Interviewer: The target is the lactose/cellobiose-specific IIB component of a PTS system.

Target sequence: MAKTTIMLACAAGMSTSLLVTKMQAAADEKGLDTEIFAVPAPEVDDILSEKKVDVLLLGPQVRYLLDQFTEKLAQKNIPVGVIPMVDYGMMNGSKVLALAEELIGG

Starting minibinder: SNESIPEKLFEKGLDLLDAFFEKFPSPNIEADQKAHEKVVASLAKNIEKLKSPSDVVKFIQGVLKEEKDEDIKKIIRGMIKYFKKELGVSN

In silico complex, binder last:
């Protein structure tokens, strides 16, 4: 499978860092060639100008930006989703990875 | 849209946890991560019982009472102090 790039727009901090680590572990366990990283929401546009991204996941703290990003990224065919608050807090990397895969496959 | 009071309190707890470790990282990164994970697990398990800021502190205090690792206990004690200050909880 071709390399998949998943970008998270989340608050900086331990919750986000651990979630990304657990998502990467879940991807590795499934044998997926996946790049996963997080940026603050204000940096999203700059990152999208520099690199190919297959899906954007919004942390629950920035879910109010969903409509804005969905409209903007539709022009680039990049799906956008919101990470459920409990999955974010529990750092459920497997469920968040599955959300990303569903958005890409849909 | 408006989240329920338990959901708002849980989200606030997550924000304060991240702020706490940003301001007061310990020398033991592994203990910091374990303390974070244990507290989040308690708040998530009891999310429907979060009715006020004092409930958030109460569940963190519960984690402290059951914890046996002295490094993790020290971190959680500092966390409780920080949460009480930020949430305006006097007990």
């Amino acid at each position: 499978m071709a390399k998949t790039t998943i970008m998270l727009a989340c608050a900086a901090g331990m919750s986000t860092s651990l979630l990304v680590t657990k998502m990467q572990a879940a991807a590795d366990e499934k044998g997926l060639d996946t790049e996963i990283f997080a940026v603050p929401a204000p940096e999203v546009d700059d990152i999208l100008s520099e690199k190919k991204v297959d899906v954007l996941l919004l942390g629950p703290q920035v879910r109010y930006l969903l409509d804005q990003f969905t409209e903007k990224l539709a022009q680039k065919n990049i799906p956008v989703g919101v990470i459920p608050m409990v999955d974010y807090g529990m750092m459920n990397g497997s469920k968040v990875l599955a959300l990303a895969e569903e958005l890409i496959g849909g | 849209s408006n989240e329920s009071i338990p959901e708002k309190l849980f989200e606030k707890g997550l924000d304060l946890l991240d702020a706490f470790f940003e301001k007061f990282p310990s020398p033991n990164i592994e203990a910091d991560q374990k303390a974070h994970e244990k507290v989040v697990a308690s708040l998530a398990k009891n999310i429907e019982k979060l009715k006020s800021p004092s409930d958030v502190v109460k569940f963190i205090q519960g984690v402290l009472k059951e914890e046996k690792d002295e490094d993790i206990k020290k971190i959680i004690r500092g966390m409780i102090k920080y949460f009480k200050k930020e949430l305006g909880v006097s007990n």

All structures and outcomes here are computed predictions, with no experimental confirmation.

After D to L at binder position 18, how well does this binder bind?

Designer: Probably far less well than before. Binder D18 lies against target G13 and hydrogen bonds to the backbone of target M14 and S15, and to the S15 side chain. Leucine cannot make those bonds, which may be why the variant has no reliable placement on the target. The starting design remains the baseline.

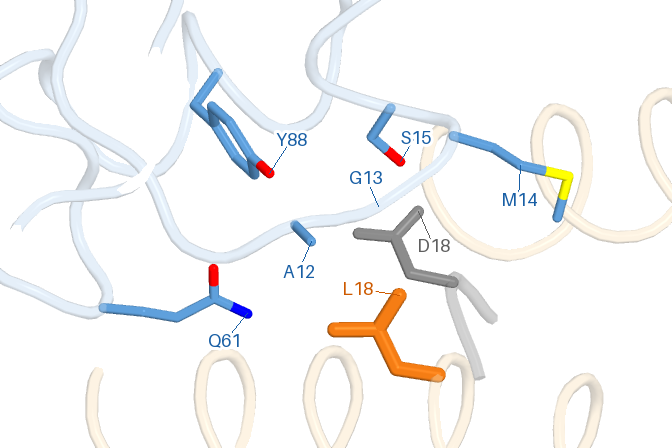
D to L at position 18, with the old side chain gray, the new one orange, and target residues including G13, M14 and S15 blue. The close-ups each come from a single predicted structure, whose polar contacts are dashed; some don't hold up in repeat predictions, and the text doesn't count them.

Interviewer: Is the variant with E to V at position 3 worse at binding than the baseline?

Designer: No, they're predicted to be comparable. Binder E3, in a loop, forms a salt bridge with target R63, whereas valine only grazes it. That bridge appears dispensable, but the baseline stays.

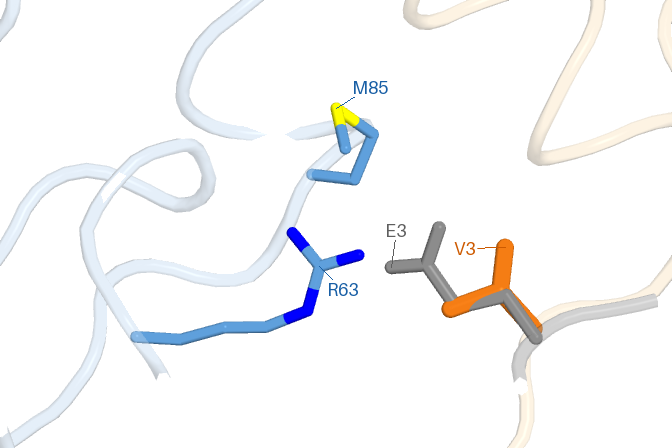
E to V at position 3, with target R63 and M85.

Interviewer: If V to L at position 40 were the only difference, would binding remain the same?

Designer: No, it is predicted to increase greatly. In the binder's second helix, V40 touches target G89 and M90, while leucine rests on G89 alone. Elsewhere, binder E7 gains a salt bridge to target R63 and contact with M85, and binder L14 trades target G89 for Q61. Binder D18 loses its bond to target M14, and binder H36 leaves target M91. Glycine leaves room for a neighbour, so the longer leucine may fit there and reseat the helices. This becomes the baseline.

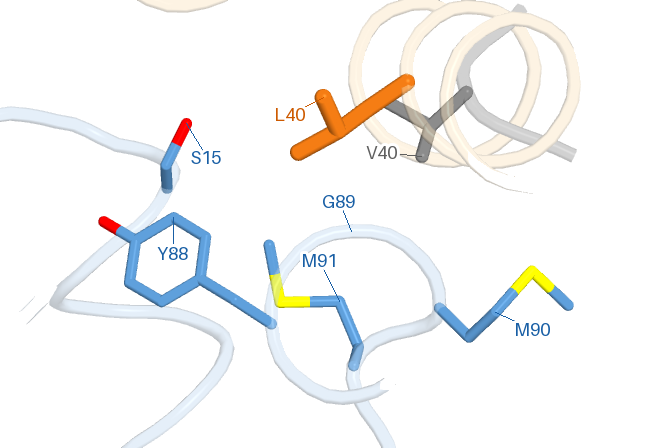
V to L at position 40, with target G89, M90 and M91.

Interviewer: What do S to T at position 1 and D to K at position 18 do to complex formation?

Designer: It is predicted to be strongly disfavoured, with no dependable bound arrangement. Binder S1 has no stable target contact, so I suspect the lysine, though it isn't isolated here. Its positive amine cannot accept hydrogen bonds from target S15 as aspartate can.

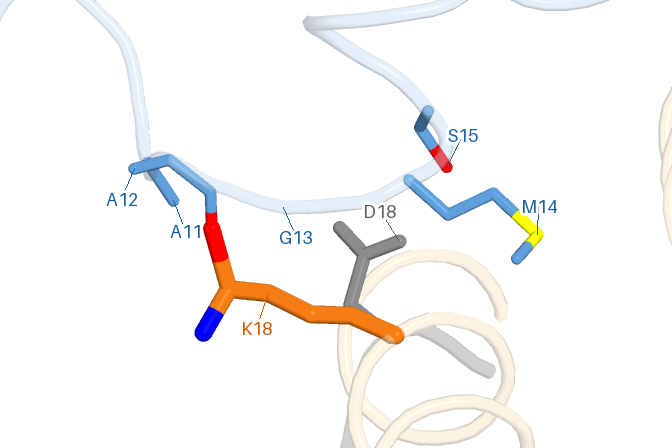
D to K at position 18, with target G13, M14 and S15.

Interviewer: How well does the binder do after K to R at position 12?

Designer: Probably about as well as before. Both side chains are positive, and neither engages the target consistently from this spot on the first helix. The baseline keeps K12.

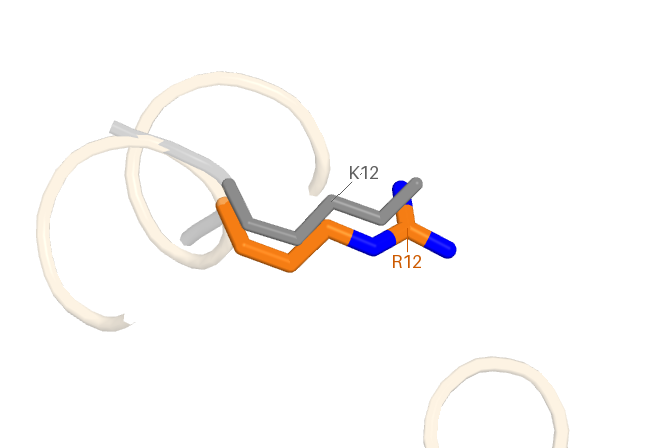
K to R at position 12, with no target residue near enough to draw.

Interviewer: Is a variant with L to D at position 40 and A to W at position 41 worse than the baseline?

Designer: Yes, far worse in the prediction, and its placement is uncertain. Binder L40 and A41 normally cover target G89 and M90. Aspartate could bury a charge there and tryptophan could crowd the surface, but their effects can't be separated.

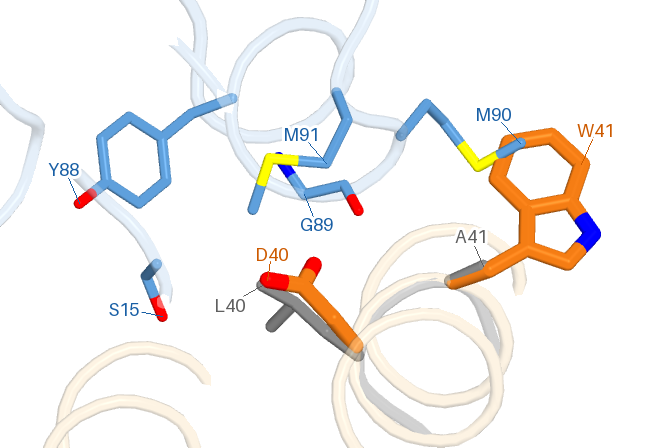
L to D at position 40 and A to W at position 41, laid onto the baseline's pose beside target G89 and M90.

Interviewer: With only E to W at position 11, would binding stay the same?

Designer: No, it is expected to fall sharply. Binder E11, on the first helix, touches target M85, and tryptophan also reaches P60 and Q61. Meanwhile, binder D15 loses its hydrogen bond to target Q61, and binder Q33 leaves target M14. The bulky ring may disturb the fit despite touching more of the target.

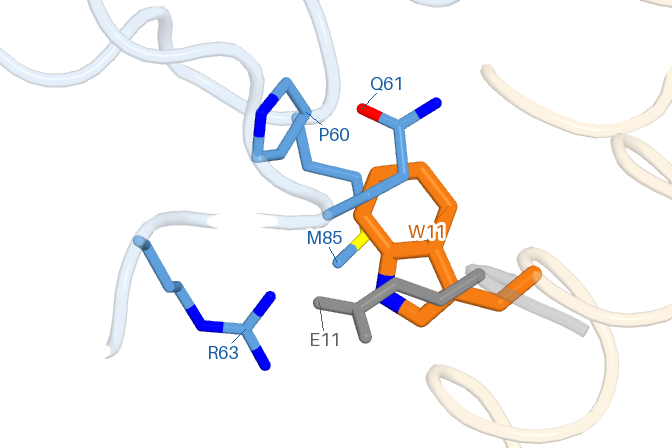
E to W at position 11, with target P60, Q61 and M85.

Interviewer: Predict the effect of S to Q at position 1 with A to V at position 41.

Designer: Complex formation is predicted to be disfavoured. Position 1 still has no lasting contact, valine meets target M90 as alanine does, and binder L40 adds target M91. These contacts don't explain the decline, although a branched side chain may suit this helical site less well.

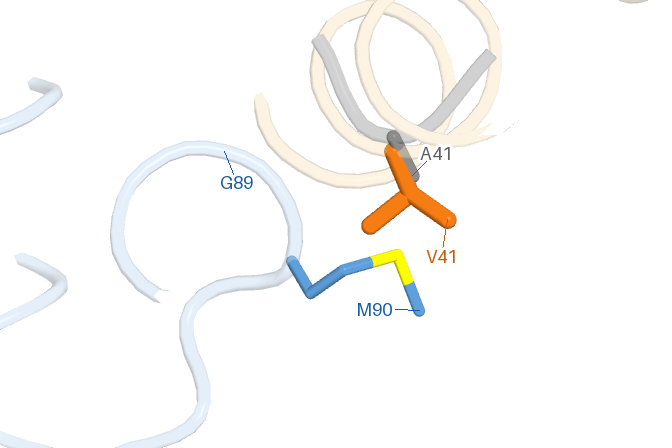
A to V at position 41, with target G89 and M90.

Interviewer: After F to M at position 10, how well does it bind?

Designer: Probably much less well. Either side chain reaches target M85 from the first helix, but binder E7 now loses both its salt bridge to target R63 and its contact with M85. The rigid phenyl ring may support this region in a way flexible methionine cannot.

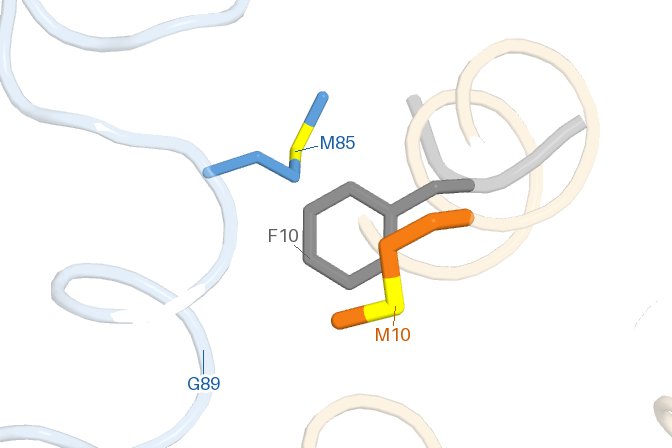
F to M at position 10, with target M85 and G89.

Interviewer: Does A to L at position 44 make a worse binder than the baseline?

Designer: Yes, predicted binding is far worse. Binder A44 sits against target G89 and M90, and leucine extends to V86 too. Binder D18 regains its bond to target M14, but binder Q33, K45 and I47 lose target M14, M90 and M85, respectively. I infer that the larger side chain props the second helix away.

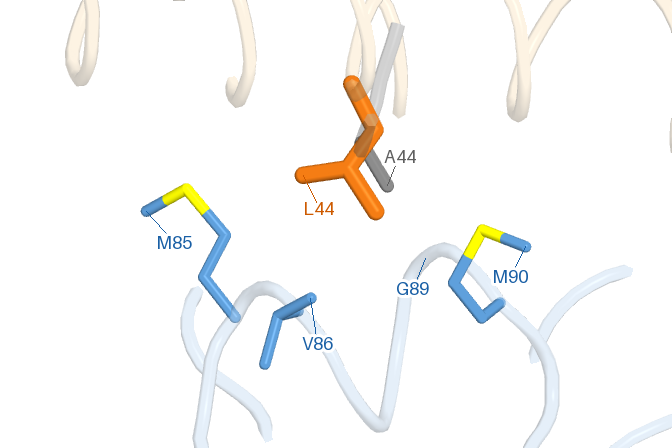
A to L at position 44, with target V86, G89 and M90.

Interviewer: Would binding be unchanged with F to I at position 10 and I to F at position 47?

Designer: No, it is predicted to drop steeply, and no trustworthy complex emerges. Binder F10 and I47 both lean on target M85, from different helices. The swap preserves their combined hydrophobicity, so the shape at each site seems to matter, though either substitution could be responsible.

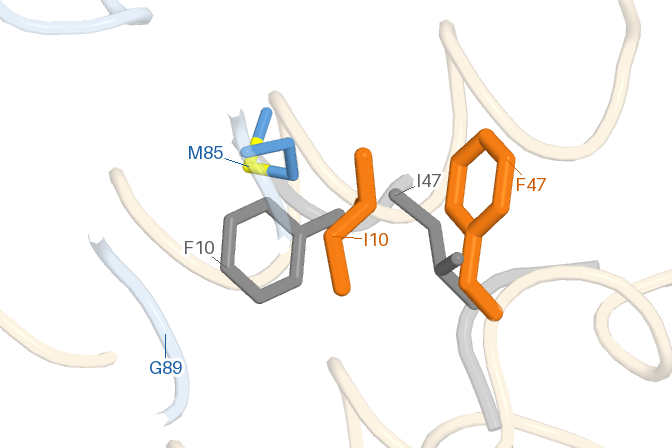
F to I at position 10 and I to F at position 47, with target M85 and G89.

Interviewer: How do D to G at position 18 and A to V at position 41 affect complex formation?

Designer: It is predicted to be heavily disfavoured. Valine still touches target M90, but glycine gives up the aspartate's hold on target G13 and S15, and binder E7 loses its bridge to target R63. The earlier variant carrying V41 suffers less, which suggests that removing D18 adds to the damage.

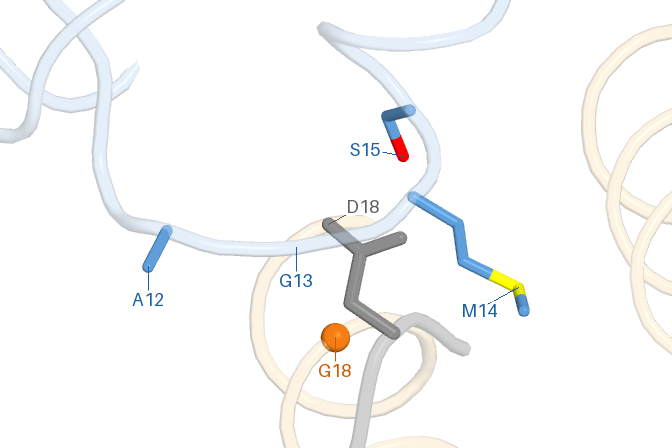
D to G at position 18, with target G13, M14 and S15.

Interviewer: How well does it bind after D to E at position 18 and F to G at position 21?

Designer: Probably about as well as the baseline, which stays. Glutamate keeps the carboxylate and the contacts with target G13 and S15, and also bonds to the M14 backbone. Glycine loses binder F21's packing against target M14, and some contacts elsewhere lapse, including binder E7's salt bridge. Both substitutions could be harmless, or they could offset each other.

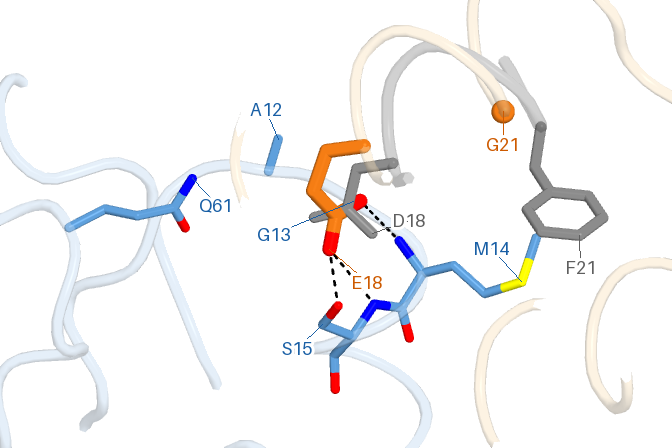
D to E at position 18 and F to G at position 21, with target G13, M14 and S15.

Interviewer: Is the variant with D to V at position 32 worse at binding?

Designer: No, it's predicted to be better. Binder D32, on the second helix, only brushes target M14, whereas valine settles against it, plausibly giving the methionine a more suitable nonpolar partner. Binder D18 also recovers its bond to the M14 backbone, while binder H36 loses its packing against target S15. This is the new baseline, carrying L40 and V32.

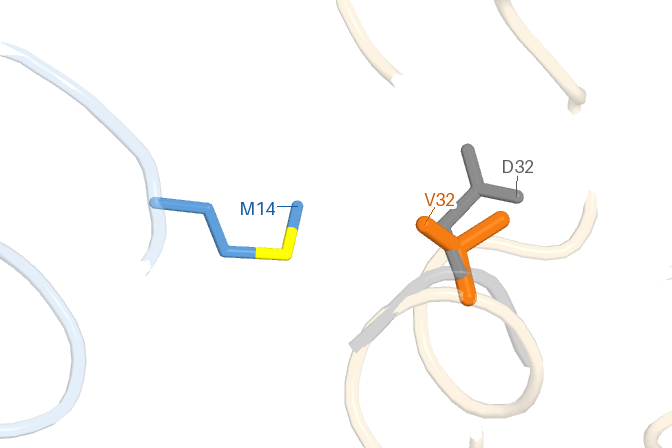
D to V at position 32, with target M14.

Interviewer: If E to K at position 11 were the only difference, would binding remain the same?

Designer: Yes, roughly the same by prediction, so the baseline holds. Lysine touches target M85 as glutamate does, suggesting that charge matters little here. Binder D15's bond to target Q61 and binder D18's packing against target G13 disappear without evident cost.

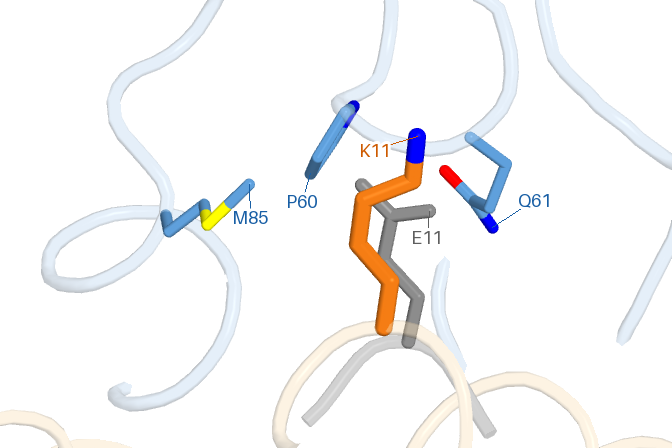
E to K at position 11, with target P60, Q61 and M85.

Interviewer: What is the outlook for complex formation with F to H at position 10?

Designer: It is predicted to be strongly disfavoured, leaving the binder without a convincing position. Histidine retains a ring, but a smaller and more polar one, probably a poor replacement for phenylalanine against target M85.

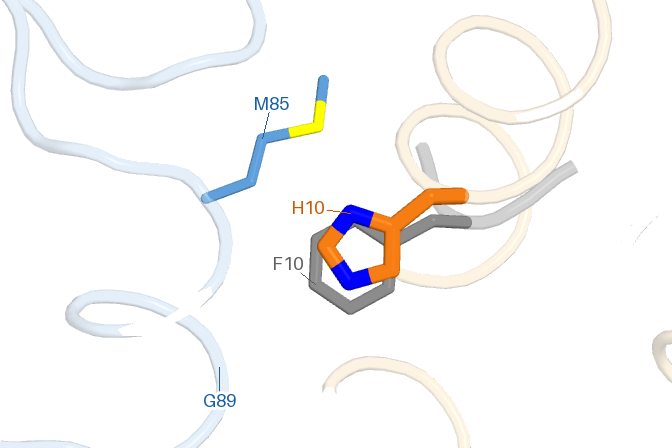
F to H at position 10, with target M85 and G89.

Interviewer: After E to L at position 11 and F to A at position 21, how well does it bind?

Designer: Probably better than before, and both are kept. Leucine adds target P60 and Q61 to the M85 contact, alanine still touches target M14, and binder D15 loses its bond to Q61. Tryptophan at position 11 reaches the same residues yet fares badly, so leucine's smaller size may fit better. Neither substitution appears alone, so neither can take the credit.

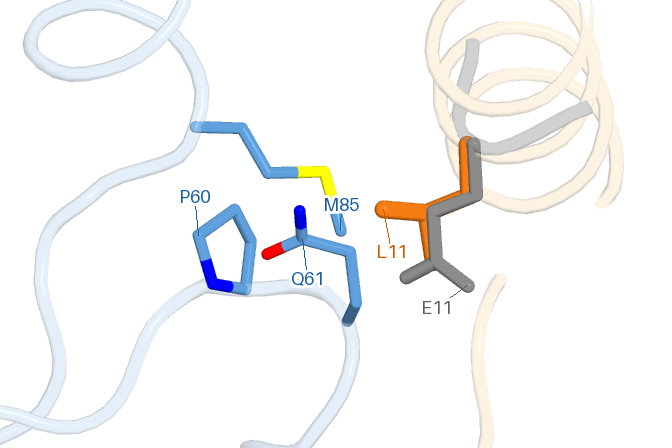
E to L at position 11, with target P60, Q61 and M85.

Interviewer: Which design ranks highest overall?

Designer: That last variant, predicted to bind far better than the start. It combines E to L at position 11, F to A at position 21, D to V at position 32 and V to L at position 40.

Final sequence: SNESIPEKLFLKGLDLLDAFAEKFPSPNIEAVQKAHEKVLASLAKNIEKLKSPSDVVKFIQGVLKEEKDEDIKKIIRGMIKYFKKELGVSN

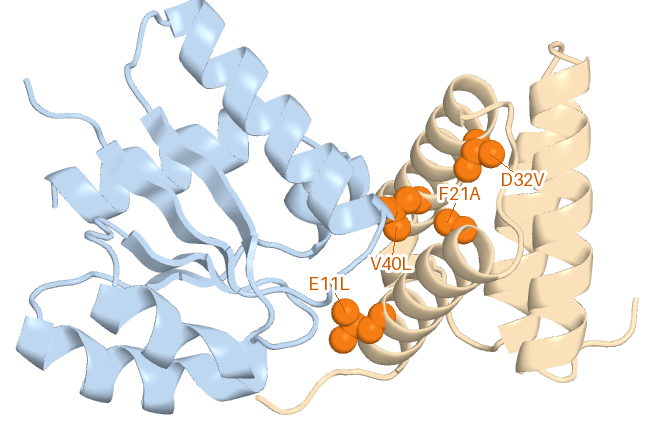
The whole final complex, with the target pale blue, the binder pale orange and side chains that differ from the start as orange spheres.

Interviewer: What does this target want from a binder?

Designer: The predictions favour a polar anchor with closely fitted nonpolar packing around it. The anchor is a carboxylate at binder position 18, bonding to target M14 and S15. Aspartate serves, and glutamate appears tolerated alongside G21. Binder H36 also bonds to target S15 and binder E37 pairs with target K22, though neither is varied.

For packing, they favour binder F10 against target M85, L40 over target G89 and V32 against target M14, with small alanines at positions 41 and 44 facing target M90. Binder L11 is favoured together with A21, while positions 3 and 12 tolerate the substitutions tried.

They advise against removing the carboxylate at position 18, replacing F10, putting tryptophan at position 11, or enlarging position 44. Extra bulk at position 41 and a charge at position 40 also look risky, although that evidence comes only from combined substitutions.